# Exploring a nanobody against acylphosphatase

The target is acylphosphatase from a Cloacimonadota bacterium.

Target sequence: MAVWELTVTGRVQGVGFRWFVKRLALGMEVTGWVRNMPDSSVLVLAQAQEDVLNVFVSLMRLGNSRASVAKIDISPLDDSKDYYDFEIRK

Starting nanobody, numbered sequentially along the chain: QVQLVESGGGLVQAGGSLRLSCAASGFINDDNMLAWYRQAPGKEREWVAAIISGLRLTKYADSVKGRFTISRDNAKNTVYLQMNSLKPEDTAVYYCYVFTGTEYWGQGTQVTVSA

Predicted starting complex, target first:
Amino acid sequence: MAVWELTVTGRVQGVGFRWFVKRLALGMEVTGWVRNMPDSSVLVLAQAQEDVLNVFVSLMRLGNSRASVAKIDISPLDDSKDYYDFEIRK
Amino acid sequence: QVQLVESGGGLVQAGGSLRLSCAASGFINDDNMLAWYRQAPGKEREWVAAIISGLRLTKYADSVKGRFTISRDNAKNTVYLQMNSLKPEDTAVYYCYVFTGTEYWGQGTQVTVSA
Repeated sequence: MAVWELTVTGRVQGVGFRWFVKRLALGMEVTGWVRNMPDSSVLVLAQAQEDVLNVFVSLMRLGNSRASVAKIDISPLDDSKDYYDFEIRK
Repeated sequence: QVQLVESGGGLVQAGGSLRLSCAASGFINDDNMLAWYRQAPGKEREWVAAIISGLRLTKYADSVKGRFTISRDNAKNTVYLQMNSLKPEDTAVYYCYVFTGTEYWGQGTQVTVSA
């Protein structure tokens, strides 16, 4: 199991992107959360096996029909709690 | 570490075809996504086609469906973009992309489609 903090930049707020991320995560059994950030980026915390996280990020990078993902910054985390669901946070 | 080198760009008449190649150096497994992006002058870089061969998954942008085909030759560590029925709107710099846990981009190859 690995935990990655993902900072997603581009046209990613107000376009249904957090719901797209949640739907993707649930379909792949990725746990964690997603939230909008004040700087217009989206922050995602994702927990899964590392090979699953690679595919999750790849598909998230393509976005939904209304979003335009410009960049994803990946920060692996060493110590984190376990996550059992995937939620949208305010 | 992965390095990507695109080739096959050039000038072509509308309705013509081109085949882009991206040779990868370094390790890329079946579960890594390879993709082509493009950027026209004054526009945002946009994805065009993506492949994850371990999942037998290919995806295309709506603007190129039915005209472009992405494929991968694992033995040569190379990804291709076959571009048919080219339009002036396809004029752009085309970039190879791979995600292995890190994002890697090629230098780009120019495709110009004349009317």

Every structure and binding effect described here is computed rather than measured.

## 1. What do Asp31 to Gly and Gly54 to Ser do?

The nanobody's Asp31, in CDR1, sits near the target's Asp51. Gly54, in CDR2, has no steady contact.

Prediction: binding is greatly improved, and both swaps enter the running best. Gly31 grazes target Val55, Ser54 stays free, and nanobody Glu103 gains packing against target Arg61. Relief of repulsion between the aspartates is plausible, though neither swap is tested alone.

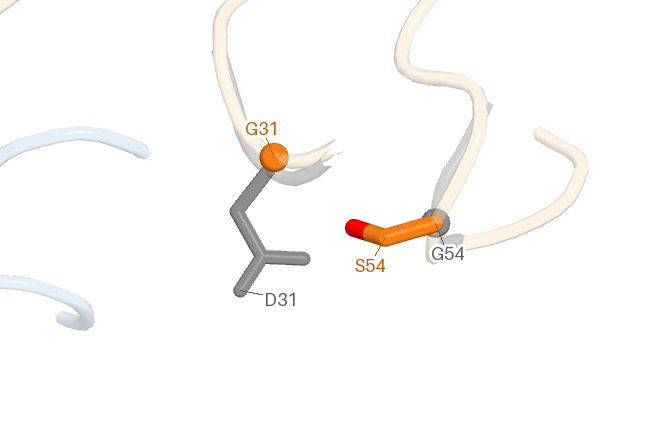
Asp31 to Gly and Gly54 to Ser, with old side chains gray, new ones orange, and no target residues (otherwise blue) close enough to draw. Dashes in these pictures mark polar contacts in a single prediction; a bond that most other predictions lack is treated as absent in the text.

## 2. How do Ala50 to Ser and Thr100 to Arg fare?

Ala50, in CDR2, rests against target Leu62, while Thr100, in CDR3, brushes target Asn54.

Prediction: the candidate falls far behind. Ser50 still meets Leu62 and Arg100 skims target Asp51 and Asn54, but nanobody Glu44 loses its bonds to target Arg11 and Ser68. Either swap might shift the binding position.

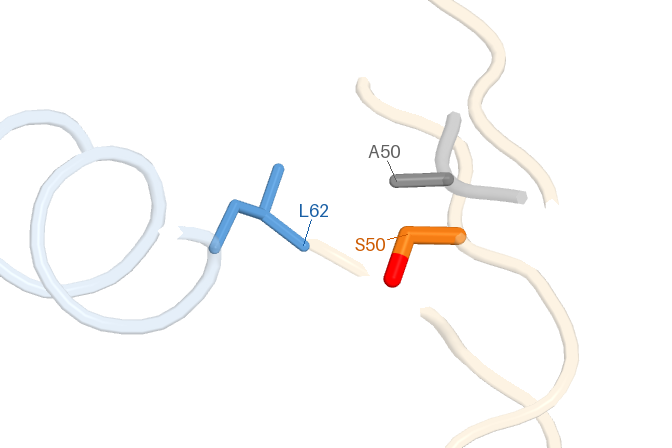
Ala50 to Ser beside target Leu62.

## 3. What about Phe99 to Asp and Glu103 to Gln?

In CDR3, Phe99 lies against target Asn54, Val57 and Ile74. Glu103 forms a salt bridge with target Arg61 and a hydrogen bond to the target's Ile72 backbone.

Prediction: binding is sharply reduced, with no reliable pose. Charging a hydrophobic contact and neutralizing a salt bridge could each be costly.

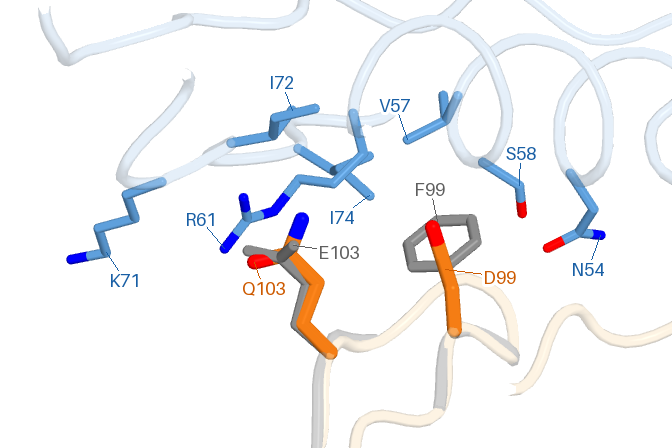
Phe99 to Asp and Glu103 to Gln, overlaid on the earlier pose near target Val57, Arg61 and Ile74.

## 4. What follows from Gly31 to Glu?

Gly31 only grazes target Val55.

Prediction: this candidate badly underperforms in silico, and its placement is uncertain. Glutamate probably revives the repulsion with target Asp51, although added bulk may also matter.

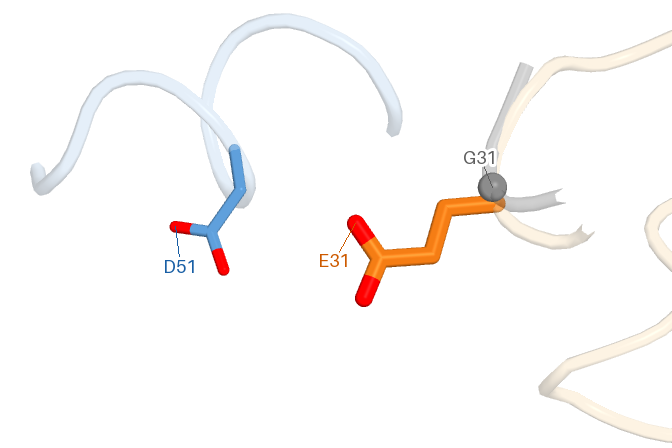
Gly31 to Glu near target Asp51.

## 5. How do Met33 to Ile and Gly101 to Tyr compare?

Met33, in CDR1, contacts target Ser58 and Leu62. The backbone of Gly101, in CDR3, hydrogen-bonds to target Asn54.

Prediction: the pair comes out far behind, without a dependable pose. Branched isoleucine may fit less well than flexible methionine, or tyrosine may distort the loop.

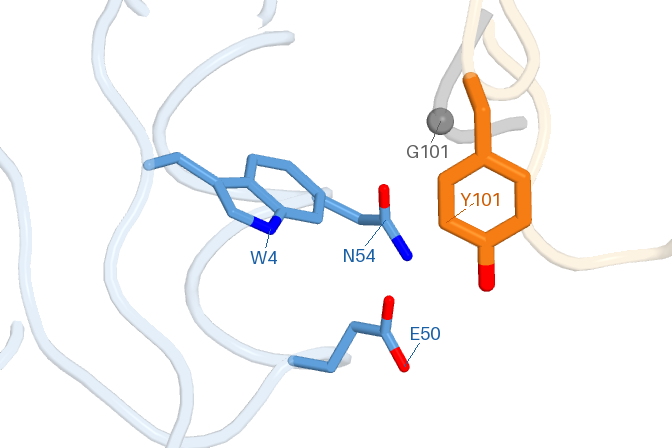
Gly101 to Tyr near target Trp4, Glu50 and Asn54.

## 6. What does Glu103 to Tyr change?

Glu103 pairs with target Arg61 and bonds to the target's Ile72 backbone.

Prediction: binding drops steeply, and no convincing complex forms. This lone swap suggests that a large, neutral ring cannot replace the carboxylate beside Arg61.

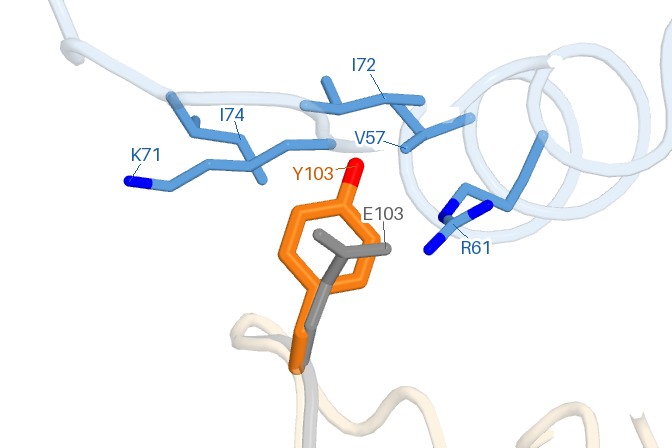
Glu103 to Tyr, overlaid on the earlier pose near target Arg61 and Ile72.

## 7. What happens with Gly31 to Trp and Phe99 to Asp?

Gly31 lightly touches target Val55, and Phe99 covers target Asn54, Val57 and Ile74.

Prediction: the candidate trails by a wide margin and cannot be placed reliably. Asp99 again suits hydrophobic neighbors poorly, but crowding by Trp31 could also contribute.

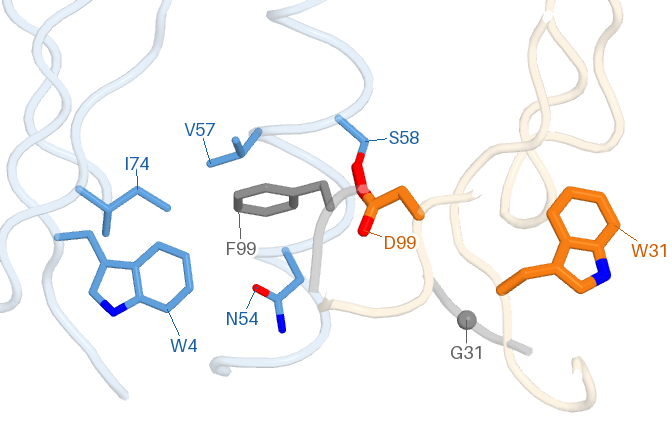
Phe99 to Asp and Gly31 to Trp, with target residues including Val57 and Ile74.

## 8. Do Thr58 to Ile and Thr102 to Arg matter?

Neither Thr58 in CDR2 nor Thr102 in CDR3 touches the target consistently.

Prediction: the pair outperforms the running best in silico, and both swaps are kept. The new side chains make no steady contact either, leaving the gain unexplained.

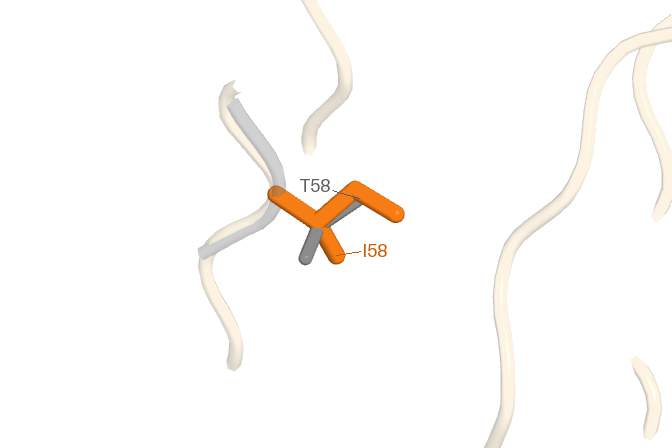
Thr58 to Ile, with no target residue close enough to draw.

## 9. What comes of Ala50 to Gln and Tyr97 to Phe?

Ala50 sits against target Leu62, and Tyr97, in CDR3, against target Arg61.

Prediction: binding is greatly reduced, with no trustworthy pose. Like serine earlier, glutamine may be too polar for Leu62, while phenylalanine lacks a hydroxyl that could engage Arg61. Their effects cannot be separated.

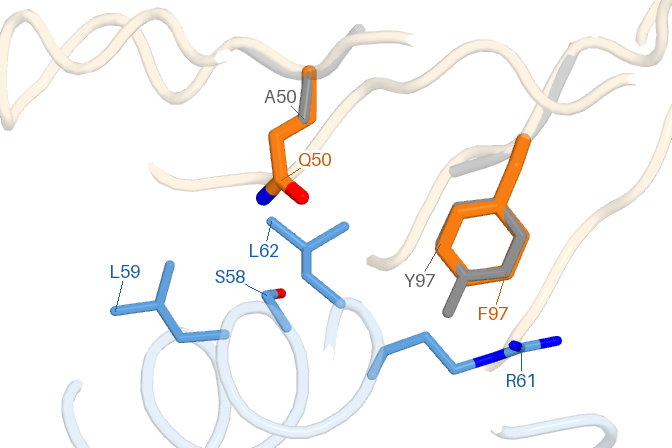
Ala50 to Gln and Tyr97 to Phe, overlaid on the earlier pose near target Arg61 and Leu62.

## 10. How does Leu55 to Phe fare?

Leu55, in CDR2, nestles against target Val55.

Prediction: the swap comes out behind. Phe55 keeps that contact and nanobody Leu57 reaches target Leu59, but nanobody Tyr37 loses its packing against target Arg61. The larger ring may tilt the interface.

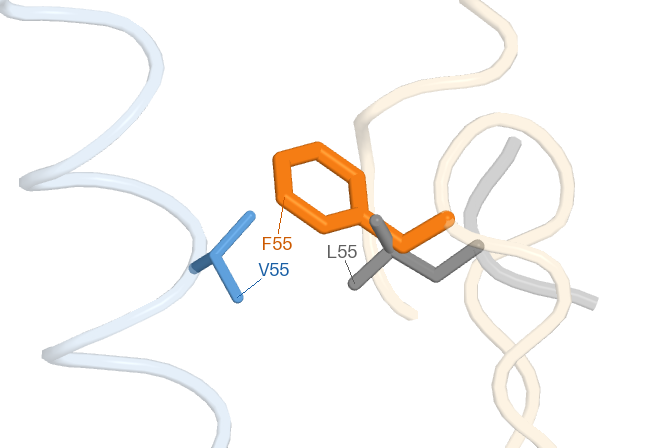
Leu55 to Phe beside target Val55.

## 11. What is the effect of Ile52 to Tyr?

Ile52, in CDR2, skims Val55, Ser58 and Leu59 on the target's helix.

Prediction: the candidate strongly underperforms, and its pose is unresolved. Light contact need not mean spare room, and tyrosine probably crowds the helix.

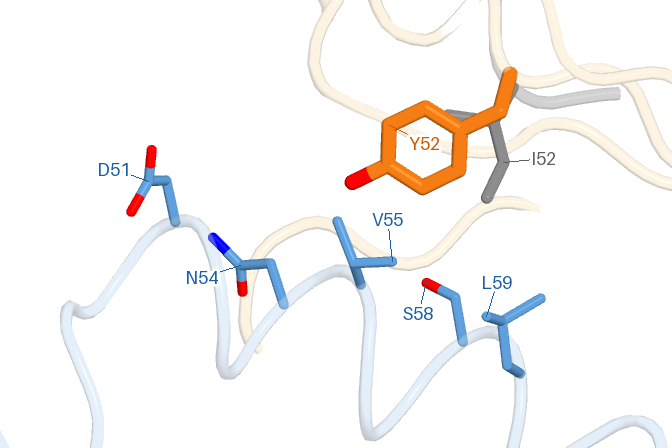
Ile52 to Tyr near target Val55, Ser58 and Leu59.

## 12. What does Phe99 to Tyr do?

In the running best, Phe99 contacts target Trp4 as well as Asn54, Val57 and Ile74.

Prediction: binding is much reduced. Tyr99 retains these partners except Trp4, but hydrogen bonds vanish between nanobody Trp47, Gly101 and Glu103 and target Leu62, Asn54 and Ile72, respectively. Accommodating a polar hydroxyl in this largely hydrophobic patch may displace the nanobody.

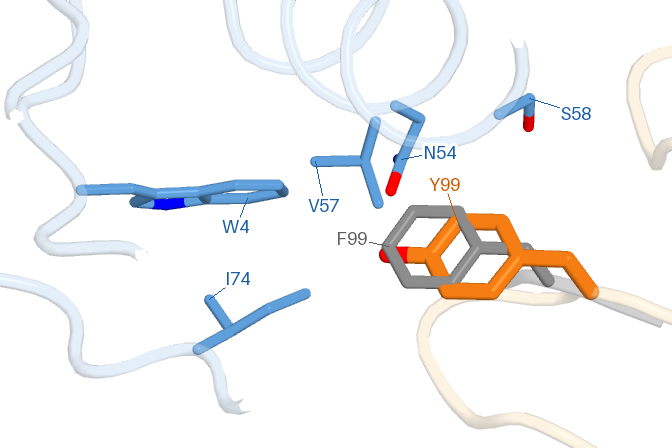
Phe99 to Tyr among target Trp4, Asn54, Val57 and Ile74.

## 13. What about Gly101 to Leu and Glu103 to Ser?

Gly101's backbone bonds to target Asn54, while Glu103 engages target Arg61 and Ile72.

Prediction: these swaps land far behind, with no reliable placement. Serine cannot form the salt bridge, and leucine may restrict a loop shape that glycine allows.

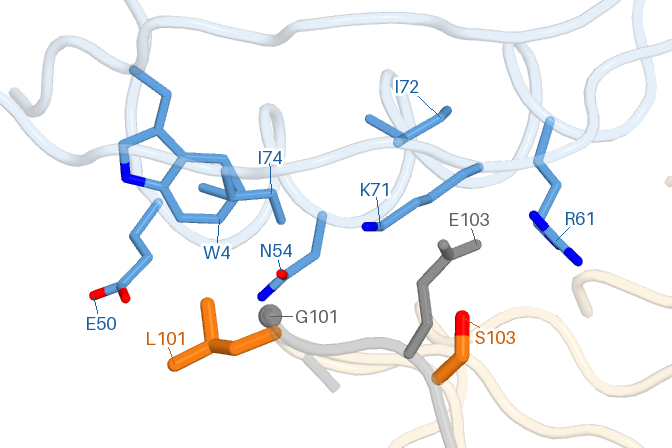
Gly101 to Leu and Glu103 to Ser near target Asn54, Arg61 and Ile72.

## 14. How do Gly31 to Arg and Glu103 to Leu compare?

Gly31 brushes target Val55, and Glu103 holds target Arg61 and Ile72.

Prediction: binding falls heavily, and no credible pose emerges. Arginine might complement target Asp51, but any benefit could be masked by its bulk or the loss of Glu103's charge.

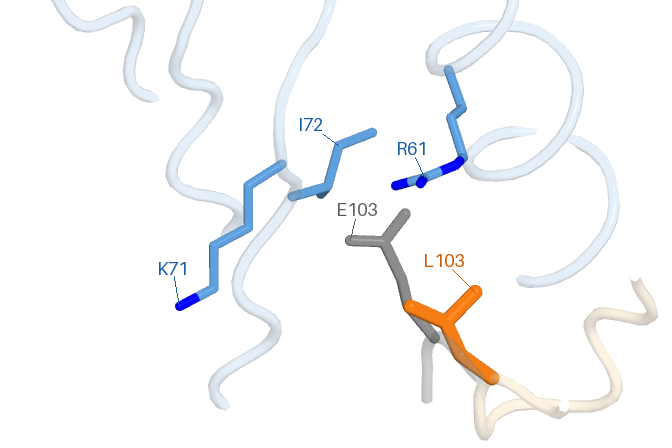
Glu103 to Leu near target Arg61, Lys71 and Ile72.

## 15. Does Ser53 to Thr make a difference?

Ser53, in CDR2, has no steady partner on the target.

Prediction: the swap comes out ahead and joins the running best. Thr53 also makes no steady contact, yet nanobody Asn32 now meets target Asn54, and nanobody Met33 and Tyr37 gain packing and a hydrogen bond, respectively, with target Arg61. Some contacts disappear, including Gly101's bond to Asn54. The added methyl may act indirectly through loop shape.

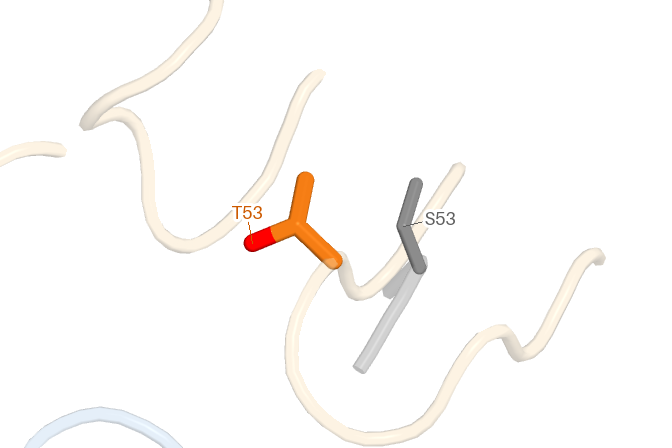
Ser53 to Thr, with no target residue close enough to draw.

## 16. What follows from Asn32 to Phe and Met33 to Tyr?

In CDR1, Asn32 rests on target Asn54, and Met33 on target Ser58, Arg61 and Leu62.

Prediction: the candidate underperforms severely in silico, lacking a dependable pose. Either ring may be too bulky against the helix.

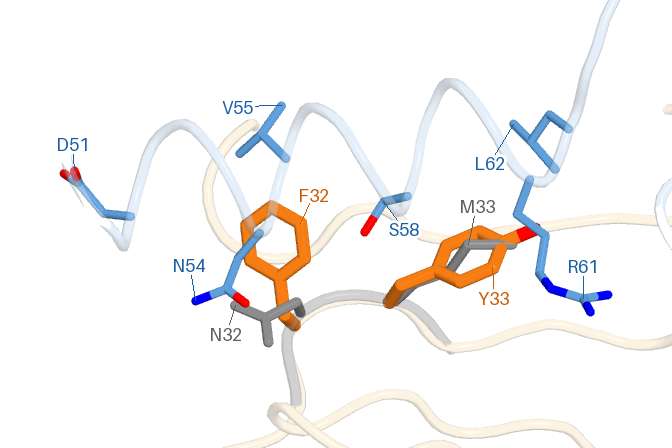
Asn32 to Phe and Met33 to Tyr, overlaid on the earlier pose near target Asn54, Ser58, Arg61 and Leu62.

## What this target wants

Candidate 15 is the overall best, far ahead of the start in the prediction and with a confidently modelled interface. It carries Asp31 to Gly, Ser53 to Thr, Gly54 to Ser, Thr58 to Ile and Thr102 to Arg.

Final sequence: QVQLVESGGGLVQAGGSLRLSCAASGFINDGNMLAWYRQAPGKEREWVAAIITSLRLIKYADSVKGRFTISRDNAKNTVYLQMNSLKPEDTAVYYCYVFTGREYWGQGTQVTVSA

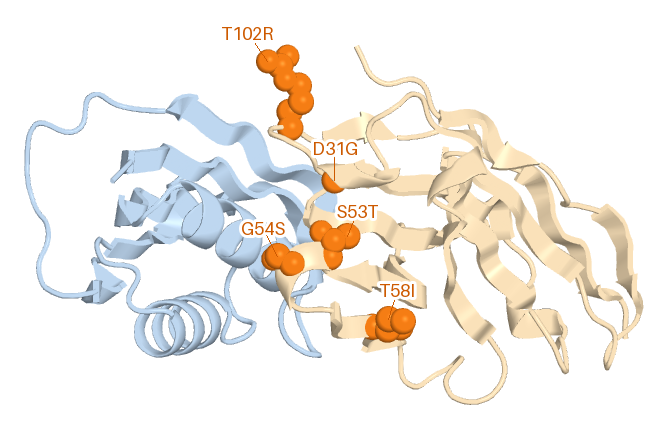
The final complex, with the target pale blue, the nanobody pale orange and changed side chains as orange spheres.

The predictions favor surrounding target Arg61 with a negative charge at nanobody position 103 and hydrogen-bonding tyrosines at 37 and 97. Nanobody Glu44 adds a salt bridge to target Arg11.

They also favor snug, largely nonpolar packing. The nanobody's Phe99 covers target Val57 and Ile74. Its Met33, Trp47, Ala50 and Lys59 gather around target Leu62, while its Ile52 and Leu55 lie along the same helix.

In the nanobody, the predictions argue against an acid at 31, aromatic rings at 52 and 55, added polarity at 99, and replacing Glu103. Keeping Asn32, Met33, Ala50 and Gly101 looks prudent too, though they change only in paired swaps. The predicted gains come from positions with little direct contact, leaving these core side chains in place.